Student: The target is a DUF1636 domain-containing protein from Paracoccus.

Target sequence: MRVRLTLPPDVRADALADALTDALTDALAGLPVQLCRAGLQAAGAKPVLMAMQAERRASYLFHGLAVTDVGDIAATLRAYLDAPGGWITDARTCGRLRLCLKTRIPAG

Starting binder: SRLIEAALREADDMIRNFQGYEVKEIVLAEQLGDRVILILRISSGEYYVSLYSARLGKAAIEITEDTLEEARRAARRFVANN

Predicted complex (target, then binder):
């Protein structure tokens, strides 16, 4: 199983994508995570959007993210990996991402 | 109804334990067959919207909107698409 982090392809996400790429080769090395740049469809959402998904796990859409959120994104990714089915019930370690949740959809 | 109560419990869990907010007002809580549509005003001033499914035992989708108008539009969309 691999967690997919998806950022939009537009330039406004470049700084965050670069920071996450660095984190995935450093502090998050070895985690089963892949960063993708693809079209995200979310009407009215504030840039930058990020989806966090895996097969047979819950899907999360976050919005309003900034490059300074990389640490909280990392913490949220660890909570997602630890949570059964990706269903985070206690988000106290997720920092600012608690405020950035736009959408949650259960597995299946 | 029991289904509305189940939907409200799940919504309360998300709002309190994920987002760190509290429900301030139940704007809409309506059972539609085996599903429940919710609009809840939360302590941030935003609106939680969800479509709860008895088949899944959880919300099929949950979203947060900034205004009541956006929340009502999202609720209509959820009902139409699910």
């Amino acid at each position: 199983m691999r967690v997919r982090l998806t950022l939009p392809p537009d330039v406004r996400a470049d700084a965050l994508a670069d920071a996450l790429t660095d984190a995935l080769t450093d502090a998050l090395a070895g985690l089963p995570v892949q960063l993708c740049r693809a079209g995200l469809q979310a009407a009215g959402a504030k840039p930058v959007l990020m989806a966090m998904q895996a097969e047979r796990r819950a899907s999360y859409l976050f919005h309003g993210l900034a490059v300074t959120d990389v640490g909280d994104i990392a913490a949220t990714l660890r909570a997602y990996l630890d949570a059964p089915g990706g269903w985070i019930t206690d988000a106290r370690t997720c920092g600012r991402l608690r405020l950035c949740l736009k959408t949650r959809i259960p597995a299946g | 109804s029991r289904l509305i109560e189940a939907a409200l419990r799940e919504a309360d869990d998300m709002i309190r334990n994920f987002q760190g907010y509290e429900v301030k007002e139940i704007v809409l809580a309506e059972q539609l067959g085996d599903r429940v549509i919710l609009i809840l005003r939360i302590s941030s001033g935003e609106y939680y919207v969800s479509l709860y499914s008895a088949r899944l035992g959880k919300a099929a989708i949950e979203i947060t909107e900034d205004t009541l108008e956006e929340a009502r539009r999202a609720a209509r969309r959820f009902v139409a698409n699910n």

Tutor: All structures and binding effects here are model predictions, with no experiment behind them.

Student: What does E46K+E62K do to the binder?

Tutor: E46 has no lasting target contact, while E62, on binder strand 4, pairs backbones and forms a salt bridge with target R104. The mutant is far inferior by the score, and the model cannot place it reliably. Facing R104 with another positive charge may be responsible, though neither substitution is tested alone.

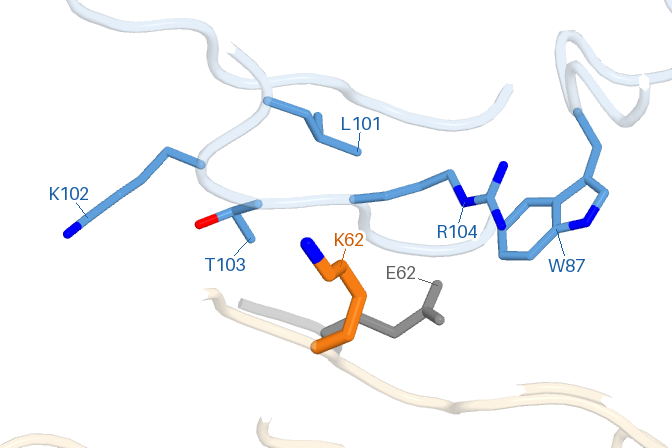
E62K near target R104, with the old side chain gray, the new one orange and target residues blue. These views use one predicted model apiece and draw its polar contacts as dashes; the text counts only contacts that most of the models share.

Student: And K58A+I61F?

Tutor: On strand 4, K58 rests against target W87 and P106, and I61 against target T103 and I105. Predicted affinity decreases sharply, leaving no dependable pose. Alanine may give up packing, or phenylalanine may crowd the strand.

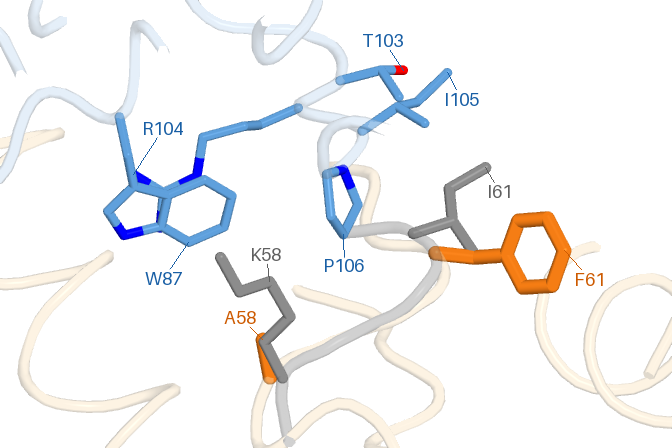
K58A+I61F with target W87, T103, I105 and P106.

Student: What about E62F+E65Q?

Tutor: These glutamates form salt bridges with target R104 and K102, respectively. The modelled interaction gets much weaker, and the binding position becomes uncertain. Neutral side chains cannot balance those positive charges, which is the likely cost.

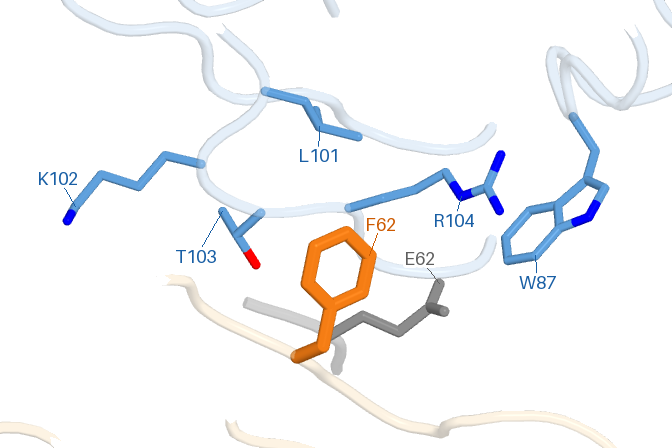
E62F beside target K102, T103 and R104.

Student: How does Q19K+E65K fare?

Tutor: Q19, on binder helix 1, only grazes target R98, L99 and L101, while E65 pairs with target K102. It is far inferior by the score, with no trustworthy placement. Either lysine could be repelled by this positive patch.

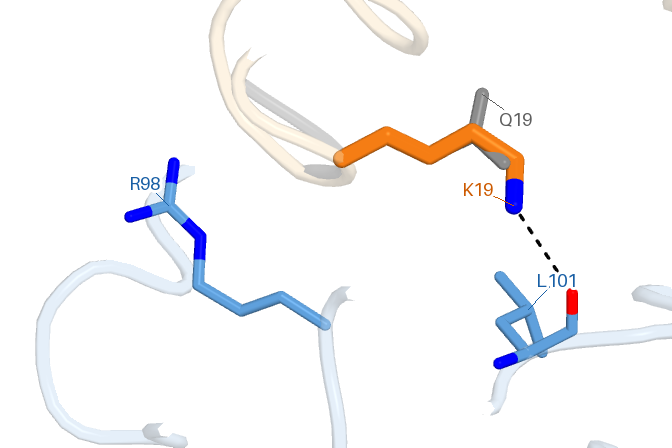
Q19K near target R98 and L101.

Student: Suppose we take F18Y+K58E.

Tutor: F18, on helix 1, nestles among target Y60, F62, I88, A91, R98 and L101, with a backbone hydrogen bond to R98. K58 leans on target W87 and P106. Predicted affinity decreases steeply, and no convincing complex emerges. A hydroxyl may suit that largely hydrophobic pocket poorly, but K58E could also be responsible.

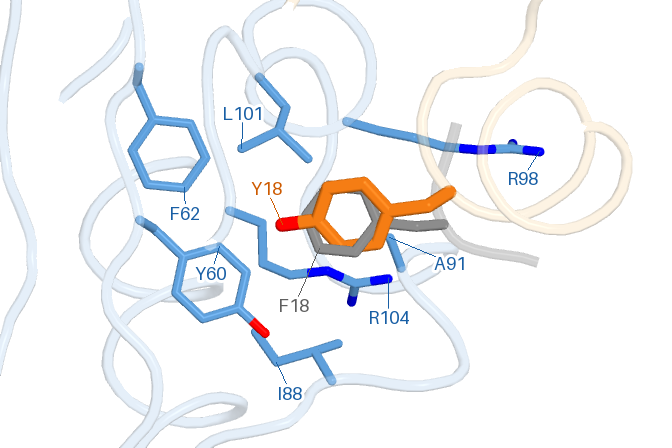
F18Y among target Y60, F62, I88, A91, R98 and L101.

Student: What happens with I63T?

Tutor: I63, on strand 4, packs against target K102. The modelled interaction gets much stronger, so this mutant replaces the starting design as the reference. Threonine hydrogen-bonds to the target's K102 backbone and to T103. It probably helps by adding a hydroxyl while keeping the branched shape that suits a strand.

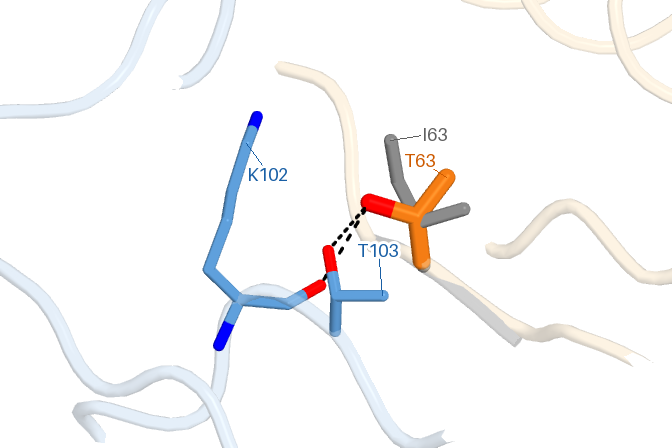
I63T beside target K102 and T103.

Student: And A59P+T64K on that background?

Tutor: A59 just brushes target W87 and P106, and T64 pairs backbones with target K102. The mutant is superior by the score and becomes the reference. P59 now packs against W87, while K64 keeps the pairing and adds a hydrogen bond to the target's L99 backbone. Either could explain the gain, although the L99 bond does not persist in later models.

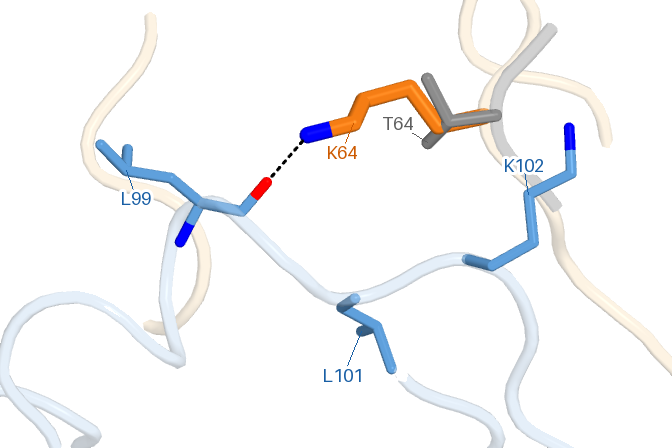
T64K with target L99, L101 and K102.

Student: What comes of N17W+G20Q?

Tutor: N17, on helix 1, makes a backbone hydrogen bond with target A91, and G20, in the following loop, lies at the edge of target R98. Predicted affinity decreases greatly, and the model settles on no clear arrangement. Tryptophan may be too bulky, or the turn may need glycine's flexibility.

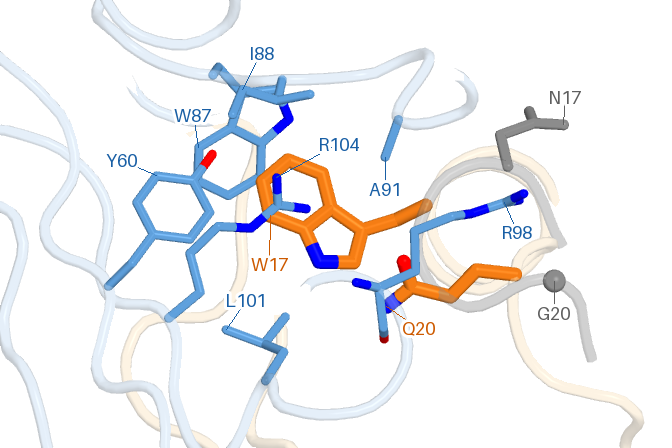
N17W+G20Q laid onto the reference's pose, near target A91 and R98.

Student: How about F18I+A60L?

Tutor: F18 fills its pocket, now touching target Y60, I88, A91, R98 and L101, while A60 skims target I105 and P106. The modelled interaction gets weaker. I18 keeps I88 and A91 and picks up T89, but loses its packing against Y60, R98 and L101. L60 stays peripheral, and binder P59 loses target W87. An underfilled pocket is a plausible cause.

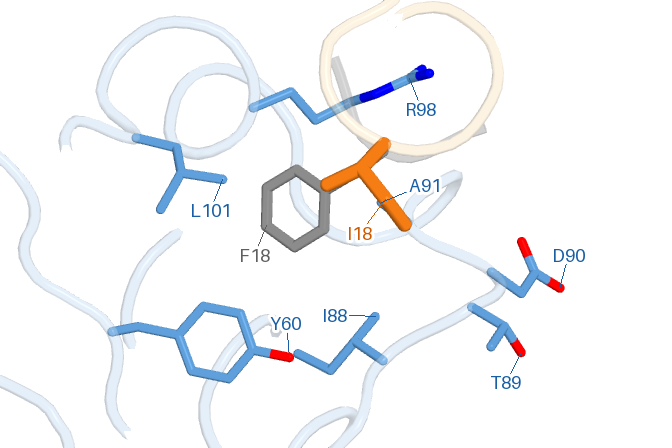
F18I among target Y60, I88, T89, A91, R98 and L101.

Student: And R16M+E62K?

Tutor: R16, on helix 1, has only a glancing contact with target R98, while E62 holds target R104 through packing, backbone pairing and a salt bridge. By the score, this mutant is far inferior. M16 remains marginal. K62 still packs on R104 and bonds to the target's K102 backbone, but the salt bridge and pairing are gone. Binder Q19 gains a bond to the target's L101 backbone, while binder N17 loses its bond to target A91. Every mutant replacing E62 fares badly, suggesting that its negative charge matters, though each carries a second substitution.

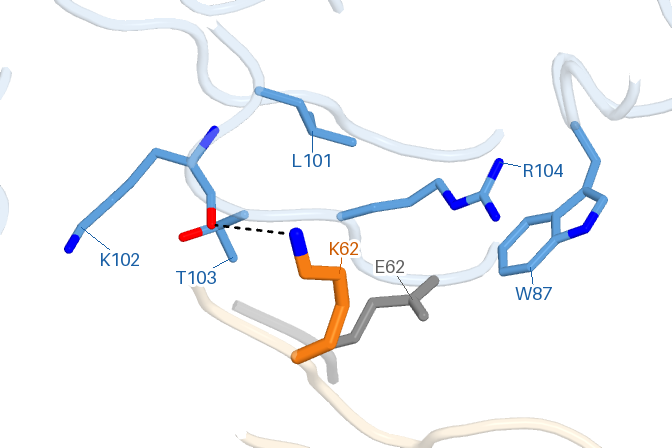
E62K with target K102 and R104.

Student: What does R73E do?

Tutor: R73 sits on binder helix 2, with no persistent target contact. Predicted affinity is essentially unchanged, and the reference stays. Glutamate makes no steady contact either, so charge here seems unimportant.

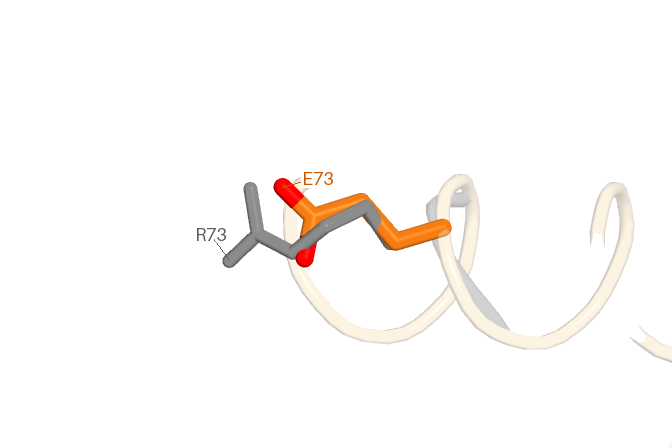
R73E, with no target residue close enough to draw.

Student: And Q31R?

Tutor: Q31, on binder strand 1, lies away from the interface. The mutant is about level by the score and is not kept. Arginine also stays clear of the target, presumably explaining the indifference.

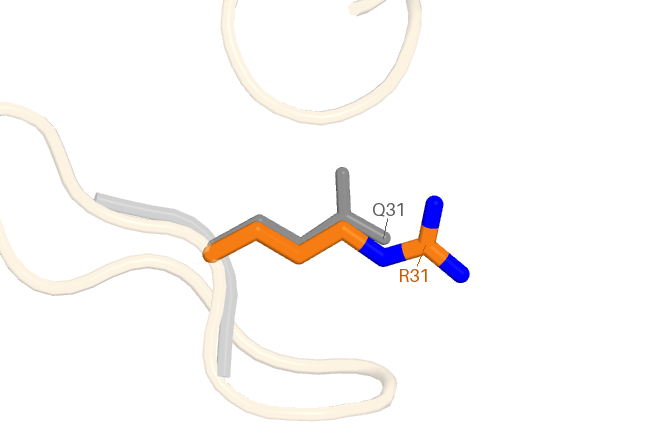
Q31R, with no target residue near enough to show.

Student: What about Q19Y+R35N?

Tutor: Q19 only grazes target R98, L99 and L101, and R35, on strand 2, has no regular target partner. Predicted affinity increases, making this the reference. Y19 packs against target L101 and hydrogen-bonds to its backbone, while binder M14 loses contact with L101. N35 remains outside the interface, so tyrosine's ring and hydroxyl are the likelier source of the gain, though Q19Y is not tested alone.

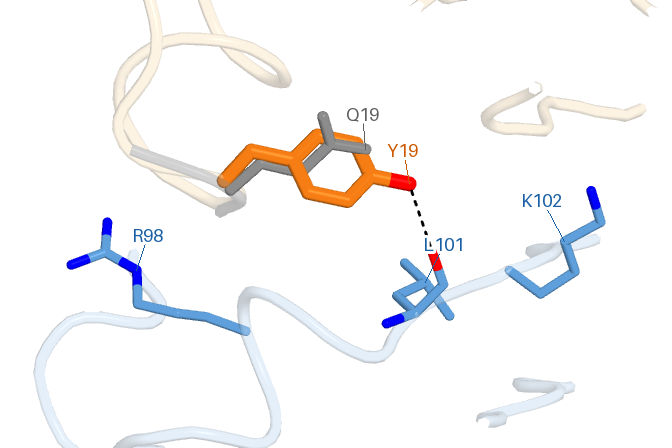
Q19Y near target R98, L101 and K102.

Student: How does F18V+T63S compare?

Tutor: F18 occupies the target pocket around Y60 and L101, and T63 hydrogen-bonds to target K102 and T103. It is inferior by the score. V18 keeps the backbone bond to target R98 but packs only on T89, and S63 touches T103 without either hydrogen bond. Binder M14 shifts from target R104 to T89, and binder R16 gains a bond to R98, while Y19 loses its bond to L101. Both smaller side chains may loosen the fit.

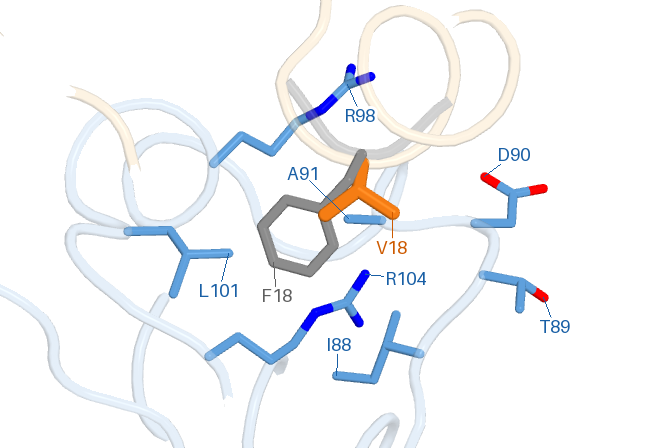
F18V with target I88, T89, A91, R98 and L101.

Student: And Y19I+K64N?

Tutor: Y19 packs and hydrogen-bonds at target L101, while K64 pairs backbones with target K102. The modelled interaction gets weaker. N64 preserves the pairing and adds a bond to L101's backbone, but I19 makes only slight contact with target R98 and L99. Binder M14 regains L101, and binder N17 loses a backbone bond to R98. Losing tyrosine is the more likely cause.

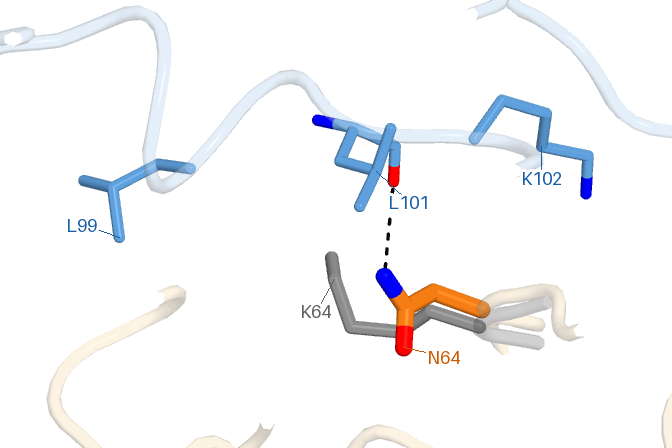
K64N beside target L99, L101 and K102.

Student: What does Y19E do alone?

Tutor: It replaces that same tyrosine against target L101. Predicted affinity decreases. E19 hardly engages target R98, L99 or L101, and new contacts from binder M14, T63 and K64 do not compensate. This single substitution supports a role for tyrosine itself, since even a negative charge near R98 does not stand in for it.

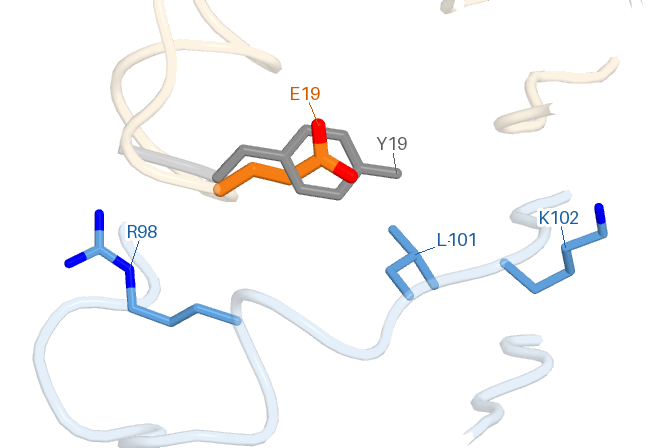
Y19E near target R98, L101 and K102.

Student: And E65D?

Tutor: E65 forms the salt bridge with target K102. The modelled interaction stays about the same, so the reference is retained. Aspartate keeps the bridge, suggesting that charge matters more than length. Binder T63 trades its hydrogen bonds for packing on target T103 at no evident cost, so those bonds may not fully explain threonine's earlier benefit.

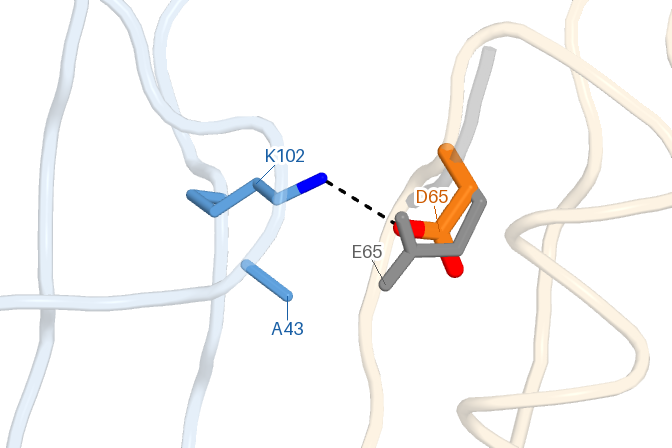
D65 from the E65D substitution, with target A43 and K102.

Student: Which design is best overall?

Tutor: The one carrying Q19Y+R35N+A59P+I63T+T64K. It is far superior to the start by the score, and its interface is predicted with confidence.

Final sequence: SRLIEAALREADDMIRNFYGYEVKEIVLAEQLGDNVILILRISSGEYYVSLYSARLGKPAIETKEDTLEEARRAARRFVANN

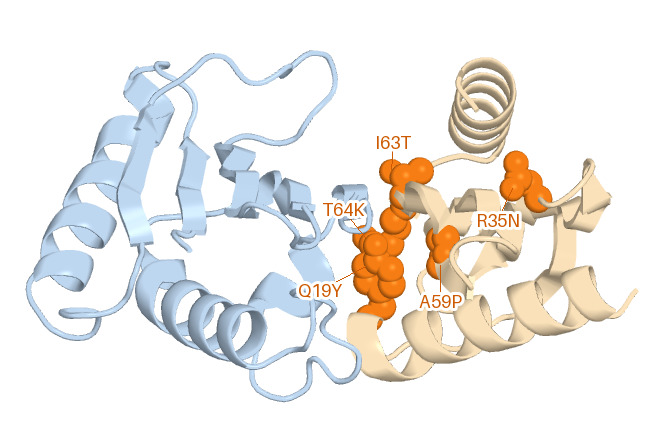
The final complex, with the target pale blue, the binder pale orange and side chains that differ from the start as orange spheres.

Student: So what does this target want from a binder?

Tutor: The predictions favor a binder strand paired with target K102 to R104, carrying glutamate at 62 opposite R104 and either acid at 65 opposite K102. Between them, threonine at 63 gives the clearest single gain. The best design also has K58 and P59 against target W87, I61 against target T103 and I105, and K64 in the backbone pairing, though their separate contributions are unresolved.

On binder helix 1, the predictions favor phenylalanine at 18 to fill the hydrophobic pocket and tyrosine at 19 against target L101. They argue against neutralizing or reversing the acids, shrinking F18, or enlarging N17 and G20 together, with the caution that these lessons come from paired substitutions. The remote binder positions 31 and 73 appear to tolerate changes in charge.